# Designing a minibinder against nicotinate-nucleotide adenylyltransferase

The target was a Flavobacteriaceae protein annotated as nicotinate-nucleotide adenylyltransferase, possibly just one domain of it. The binding site lay mostly on β-strands and their adjoining loops, with a mixture of aromatic, polar and charged side chains.

Target sequence: MRTLVSILAVCLTFASYAQKDNNQATSIALEDVLITSNANYLQAVQDESTPATVKKLQREVATYSLRENSEFDQSVKTPFEMVFKNAHGQIDAFYDVSGKVISSYEKFRNILLPEPIRDQVFHDNLDWEMISNQYSSSYTLDNKIRRTYKIKLQNGKHKKDVIIKLPN

The binder had 76 residues and met the site with two helices and the loop between them.

Starting design: WPWWWWWLSLLSSSLTSLIRKIIKLIIIIITAISILNRMNQRDEDGDEWDDEDDREQRKEVVIVLLQYFLREFLEE

All structures and binding effects here were computed, and only experiments could confirm them. Each mutant was made from, and compared with, the best design so far, called the working design. Residues numbered 77 or higher always belong to the target, and lower numbers to the binder.

## I35R

The I35R change in the first helix was predicted to be harmful. Ile35 had packed against the target's Phe94. Arginine kept that contact and added a hydrogen bond to the backbone of Pro79, but a long, charged side chain may have suited the aromatic surface less well than a compact hydrophobic one. Ile35 stayed.

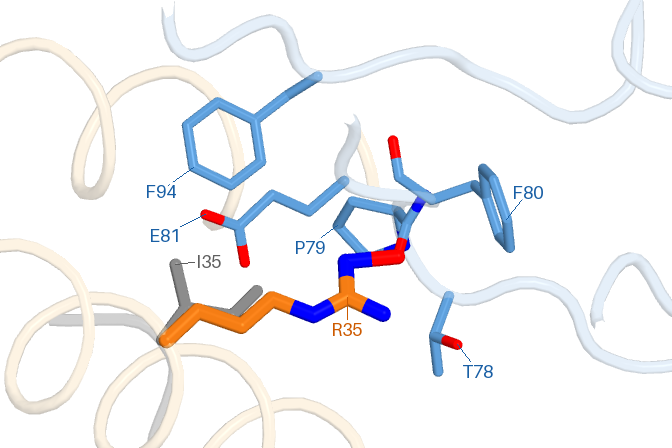
Close-up of I35R near the target's Pro79 and Phe94, with the old binder laid onto the new pose, the old side chain gray, the new one orange and target residues blue. In every panel, a dashed line is a polar contact in that particular model; a bond that most other predictions lack is treated as absent in the text.

## D43N and L65M

With D43N and L65M, predicted affinity increased. Asp43, in the first helix, had made no steady contact. Asparagine hydrogen-bonded to the target's Asp92, packed against Tyr105 and Lys107, and formed a backbone hydrogen bond with Lys107. Removing a negative charge near Asp92 plausibly helped. In the second helix, Met65 kept leucine's contacts with Pro79 and Phe94 but lost Ile102. Neither change was tested alone, and both entered the working design.

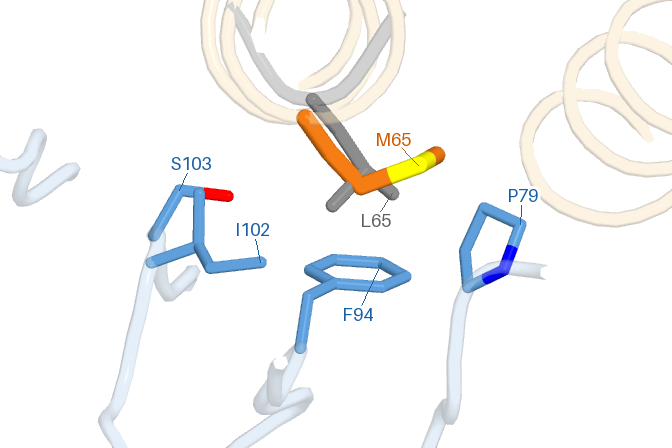
Close-up of L65M with the target's Pro79, Phe94 and Ile102.

## N43Y

The N43Y mutant was a better predicted binder. Like asparagine, tyrosine touched the target's Tyr105 and Lys107 and hydrogen-bonded to Asp92. It also packed against Gln90 and Asp92 and bonded to the backbone of Asp92 and Tyr105. A broad ring with a polar tip probably suited this partly polar strand surface. Tyr43 was carried forward.

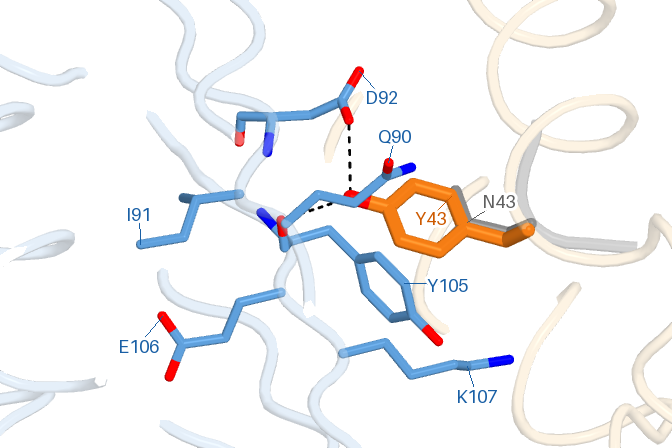
Close-up of N43Y with the target's Gln90, Asp92, Tyr105 and Lys107.

## D47S, E60Q and V61T

Together, D47S, E60Q and V61T were predicted to be harmless, though no improvement. Loop residue 47 lost its salt bridge to the target's Lys107, and position 60 in the second helix lost its bridge to Arg146. Thr61 kept valine's backbone hydrogen bond to Ser103 and contact with Ser104, but left Phe94, which the binder's Val62 now touched. The lost bridges may have contributed little, as is common for pairs exposed to water. None of the changes was kept.

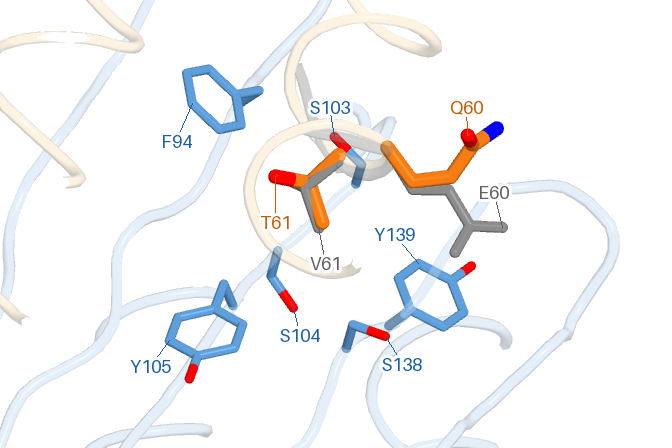
Close-up of V61T and E60Q near the target's Phe94, Ser103 and Ser104, with the old binder laid onto the new pose.

## R42D

R42D left predicted affinity about the same. Arg42, in the first helix, had formed salt bridges with the target's Glu81 and Asp92, whereas aspartate only grazed Gln90. The binder's Arg38 picked up a bridge to Asp92, which may explain why the charge reversal was tolerated. The working design retained Arg42.

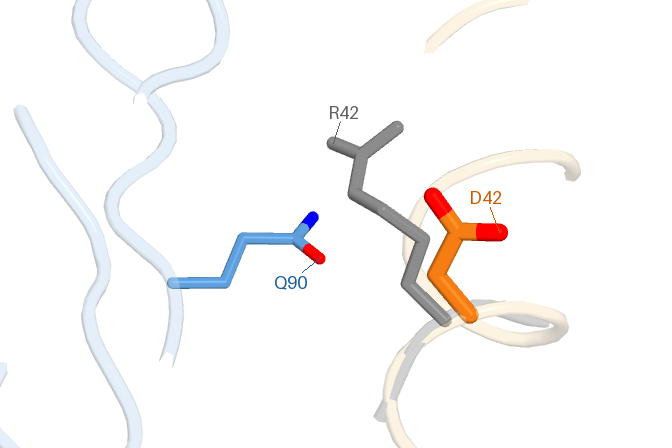
Close-up of R42D and the target's Gln90, with the old binder laid onto the new pose.

## D47W, D50E and R58L

The combination of D47W, D50E and R58L was computed to be strongly unfavorable. Both loop aspartates had formed salt bridges with the target's Lys107. Trp47 instead lay against Lys107, Phe108, Arg109 and Gln134, while Glu50 hardly reached Lys150. In the second helix, Leu58 still packed against Tyr105 but lacked arginine's hydrogen bond to it. The new packing may not have repaid these polar losses, though no single change could be blamed. The mutant was discarded.

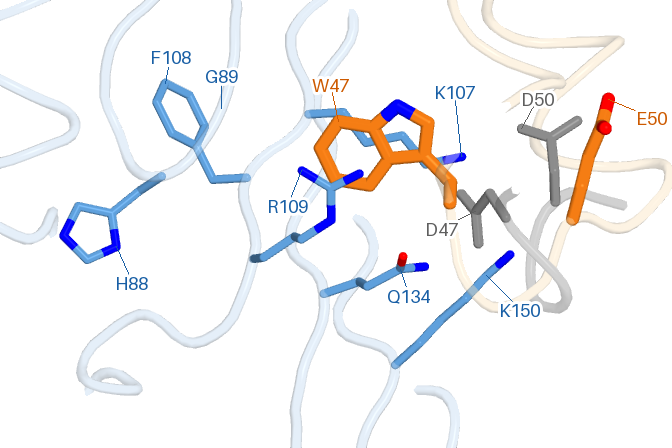
Close-up of D47W and D50E with the target's Lys107, Arg109, Gln134 and Lys150.

## M39R and Y43Q

Predicted affinity decreased sharply with M39R and Y43Q. Met39, in the first helix, had packed against the target's Asp92, Phe94 and Tyr105, next to the surface covered by Tyr43. Neither replacement held a steady contact, and the binder's Arg42 lost its salt bridges too. Flexible polar side chains apparently could not hold this stretch of helix against the strands. Both changes were rejected.

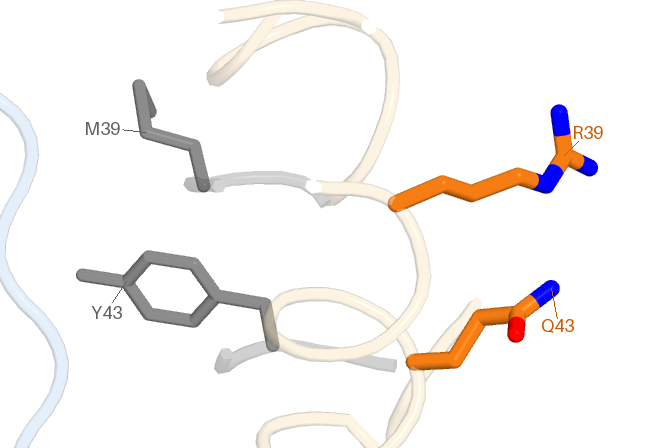
Close-up of Y43Q and M39R, with the old binder laid onto the new pose and no target residue near enough to be drawn.

## Y43S

On its own, Y43S gave a poorer predicted binder. Serine only brushed the target's Tyr105 and Lys107, giving up tyrosine's packing and its hydrogen bonds to Asp92 and Tyr105. A hydroxyl alone seemed insufficient without the ring's reach and surface. Tyr43 remained.

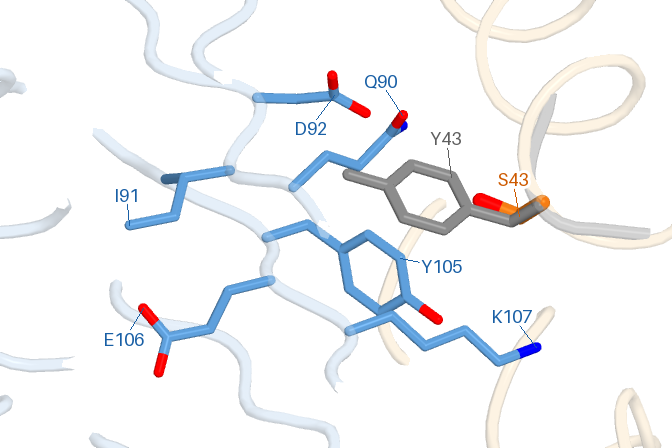
Close-up of Y43S with the target's Asp92, Tyr105 and Lys107.

## G46L

G46L was computed to be roughly neutral. Gly46, in the loop, had no steady contact, and leucine reached the target's Gln90. Resting a hydrophobic side chain against a polar residue probably offered little, and the change was not adopted.

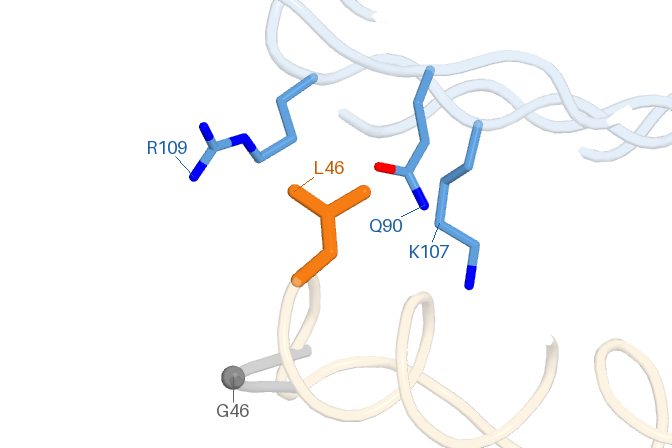
Close-up of G46L near the target's Gln90, Lys107 and Arg109, with the old binder laid onto the new pose.

## D51N

The loop change D51N was predicted to be harmless. Asp51 had formed a salt bridge with the target's Lys150, which the neutral asparagine scarcely touched. The binder's Asp54 also paired with that lysine, perhaps making Asp51 redundant. With nothing gained, the working design stood.

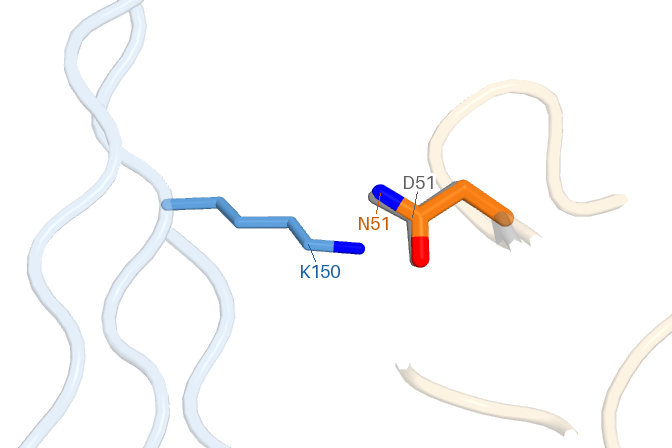
Close-up of D51N with the target's Lys150.

## E60R, Y68P and F69M

With E60R, Y68P and F69M in the second helix, predicted affinity hardly moved. Arg60 traded a salt bridge to the target's Arg146 for packing against Thr140. Pro68 lost tyrosine's hydrogen bond to Asp96 and its packing on Asp96, Ile102 and Leu141. Phe69 had covered Lys77 through Pro79, Asp96 and Ile102, but methionine touched only Pro79. The contacts did not explain why so much could be lost, unless this end of the helix contributed little. The changes were set aside.

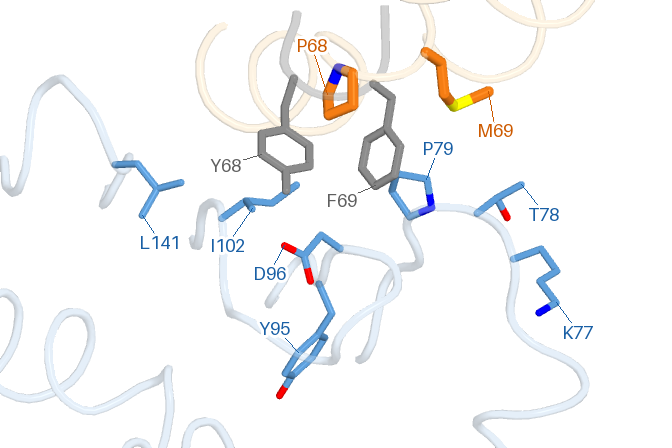
Close-up of F69M and Y68P with the target's Pro79, Asp96, Ile102 and Leu141.

## E48M, D51N and E60D

The mutant carrying E48M, D51N and E60D was neither a better nor a poorer predicted binder. In the loop, Met48 exchanged a salt bridge to the target's Lys152 for packing against Lys107, and Asn51 again lost the bridge to Lys150. The shorter Asp60 still paired with Arg146. The binder's Trp49 lost some packing but gained backbone hydrogen bonds to Lys107 and Gln134, suggesting that the loop could settle in more than one way. Nothing was carried forward.

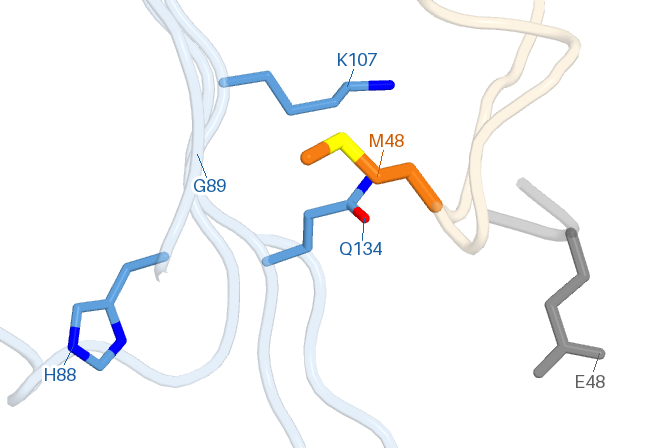
Close-up of E48M near the target's Lys107 and Gln134, with the old binder laid onto the new pose.

## D47E and V62Q

D47E with V62Q was computed to be about neutral. Despite keeping the charge, Glu47 lost the salt bridge to the target's Lys107. Val62, in the second helix, had only skimmed Phe94, and glutamine made no steady contact. Trp49 lost part of its hold, perhaps offset by new first-helix packing around Thr78, Pro79 and Glu81. The working design was unchanged.

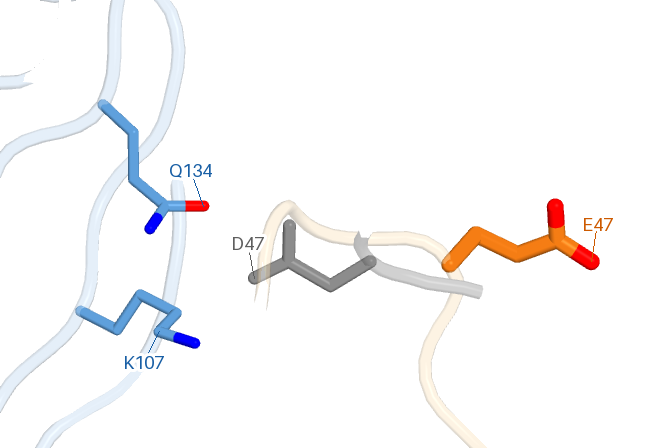
Close-up of D47E with the target's Lys107 and Gln134.

## M39G

M39G was predicted to be harmful. Glycine removed methionine's packing against the target's Asp92, Phe94 and Tyr105, and the binder's Arg58 lost its hydrogen bond to Tyr105. This single change suggested that the aromatic patch needed covering, although glycine may also have loosened the helix. Met39 was retained.

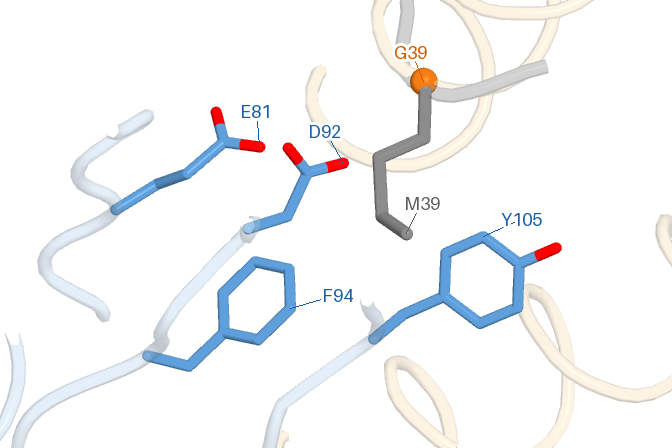
Close-up of M39G with the target's Asp92, Phe94 and Tyr105.

## I27E, Q57I and F69T

Together, I27E, Q57I and F69T were computed to be favorable. Ile27, in the first helix, had made no steady contact, and glutamate came just within reach of the target's Lys77. In the second helix, Ile57 kept glutamine's packing on Tyr105 but lost its contact with Arg146 and hydrogen bond to Thr148. The binder's Val61 now touched Tyr105 too, while Thr69 kept only Pro79 of phenylalanine's partners. A more hydrophobic cover for Tyr105 might have helped, but the contacts offered no clear explanation and no change was isolated. All three joined the working design.

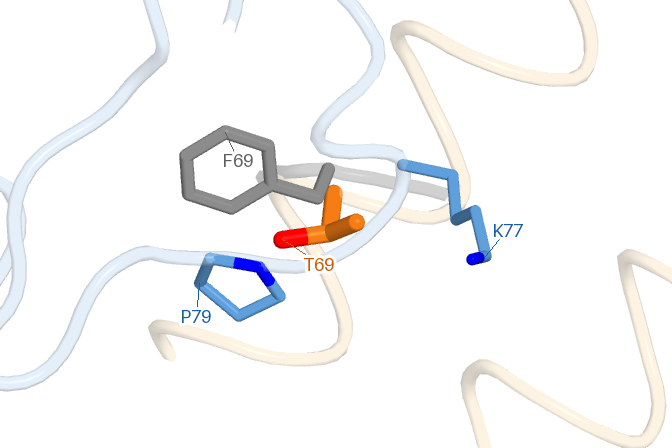
Close-up of F69T near the target's Lys77 and Pro79, with the old binder laid onto the new pose.

## D50N, R58G and V61E

D50N, R58G and V61E produced a much poorer predicted binder, which could not be placed reliably on the target. Previously, Asp50 had paired with the target's Lys107, Arg58 had packed against and hydrogen-bonded to Tyr105, and Val61 had rested on Phe94 and Ser103 through Tyr105. A charge forced against that surface, or a glycine weakening the helix, could have been responsible, but no new contacts were available to tell. The mutant was dropped.

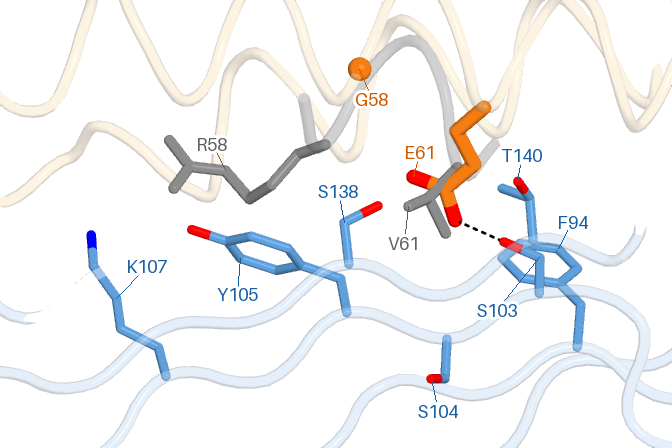
Close-up of V61E and R58G with the target's Phe94, Ser103, Tyr105 and Lys107.

## What the target wants from a binder

The best design carried I27E, D43Y, Q57I, L65M and F69T relative to the start. It was a far better predicted binder, with a confidently modelled interface.

Final design: WPWWWWWLSLLSSSLTSLIRKIIKLIEIIITAISILNRMNQRYEDGDEWDDEDDREIRKEVVIVMLQYTLREFLEE

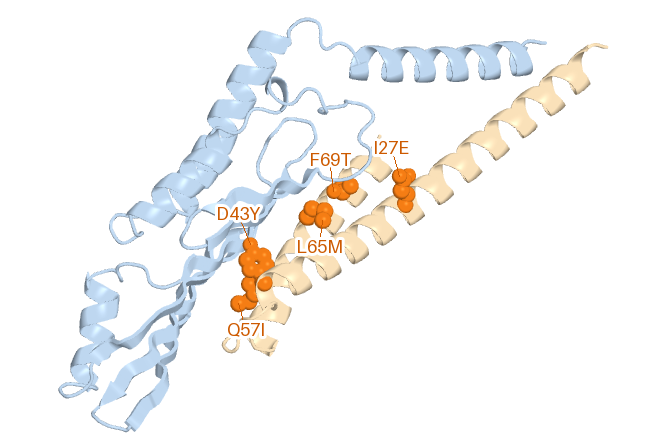
The whole final complex, with the target pale blue, the binder pale orange and side chains that differ from the start as orange spheres.

The predictions favored a hydrophobic cover over the target's Phe94 and Tyr105, with hydrogen bonds beside it at Asp92. Single changes gave the clearest support to three binder positions: isoleucine at 35, methionine at 39 and tyrosine at 43, whose ring and hydroxyl combined packing with hydrogen bonding. Ile57, Val61 and Met65 completed the cover, but were changed only in combinations. Trp49 lay across the target's strands around Gln134 and Lys150, though it was never varied.

Several salt bridges seemed individually dispensable, including those from binder positions 42, 47, 51 and 60, and the aromatic rings at 68 and 69 could be lost without an overall predicted cost. Asp50 and Arg58 were safer left alone, since both mutants that replaced them fared very badly, albeit with other changes present. The predictions argued against arginine at 35 and against shrinking 39 or 43. Less certainly, they also disfavored charged side chains at 39 or 61, where the binder met the target's aromatic patch.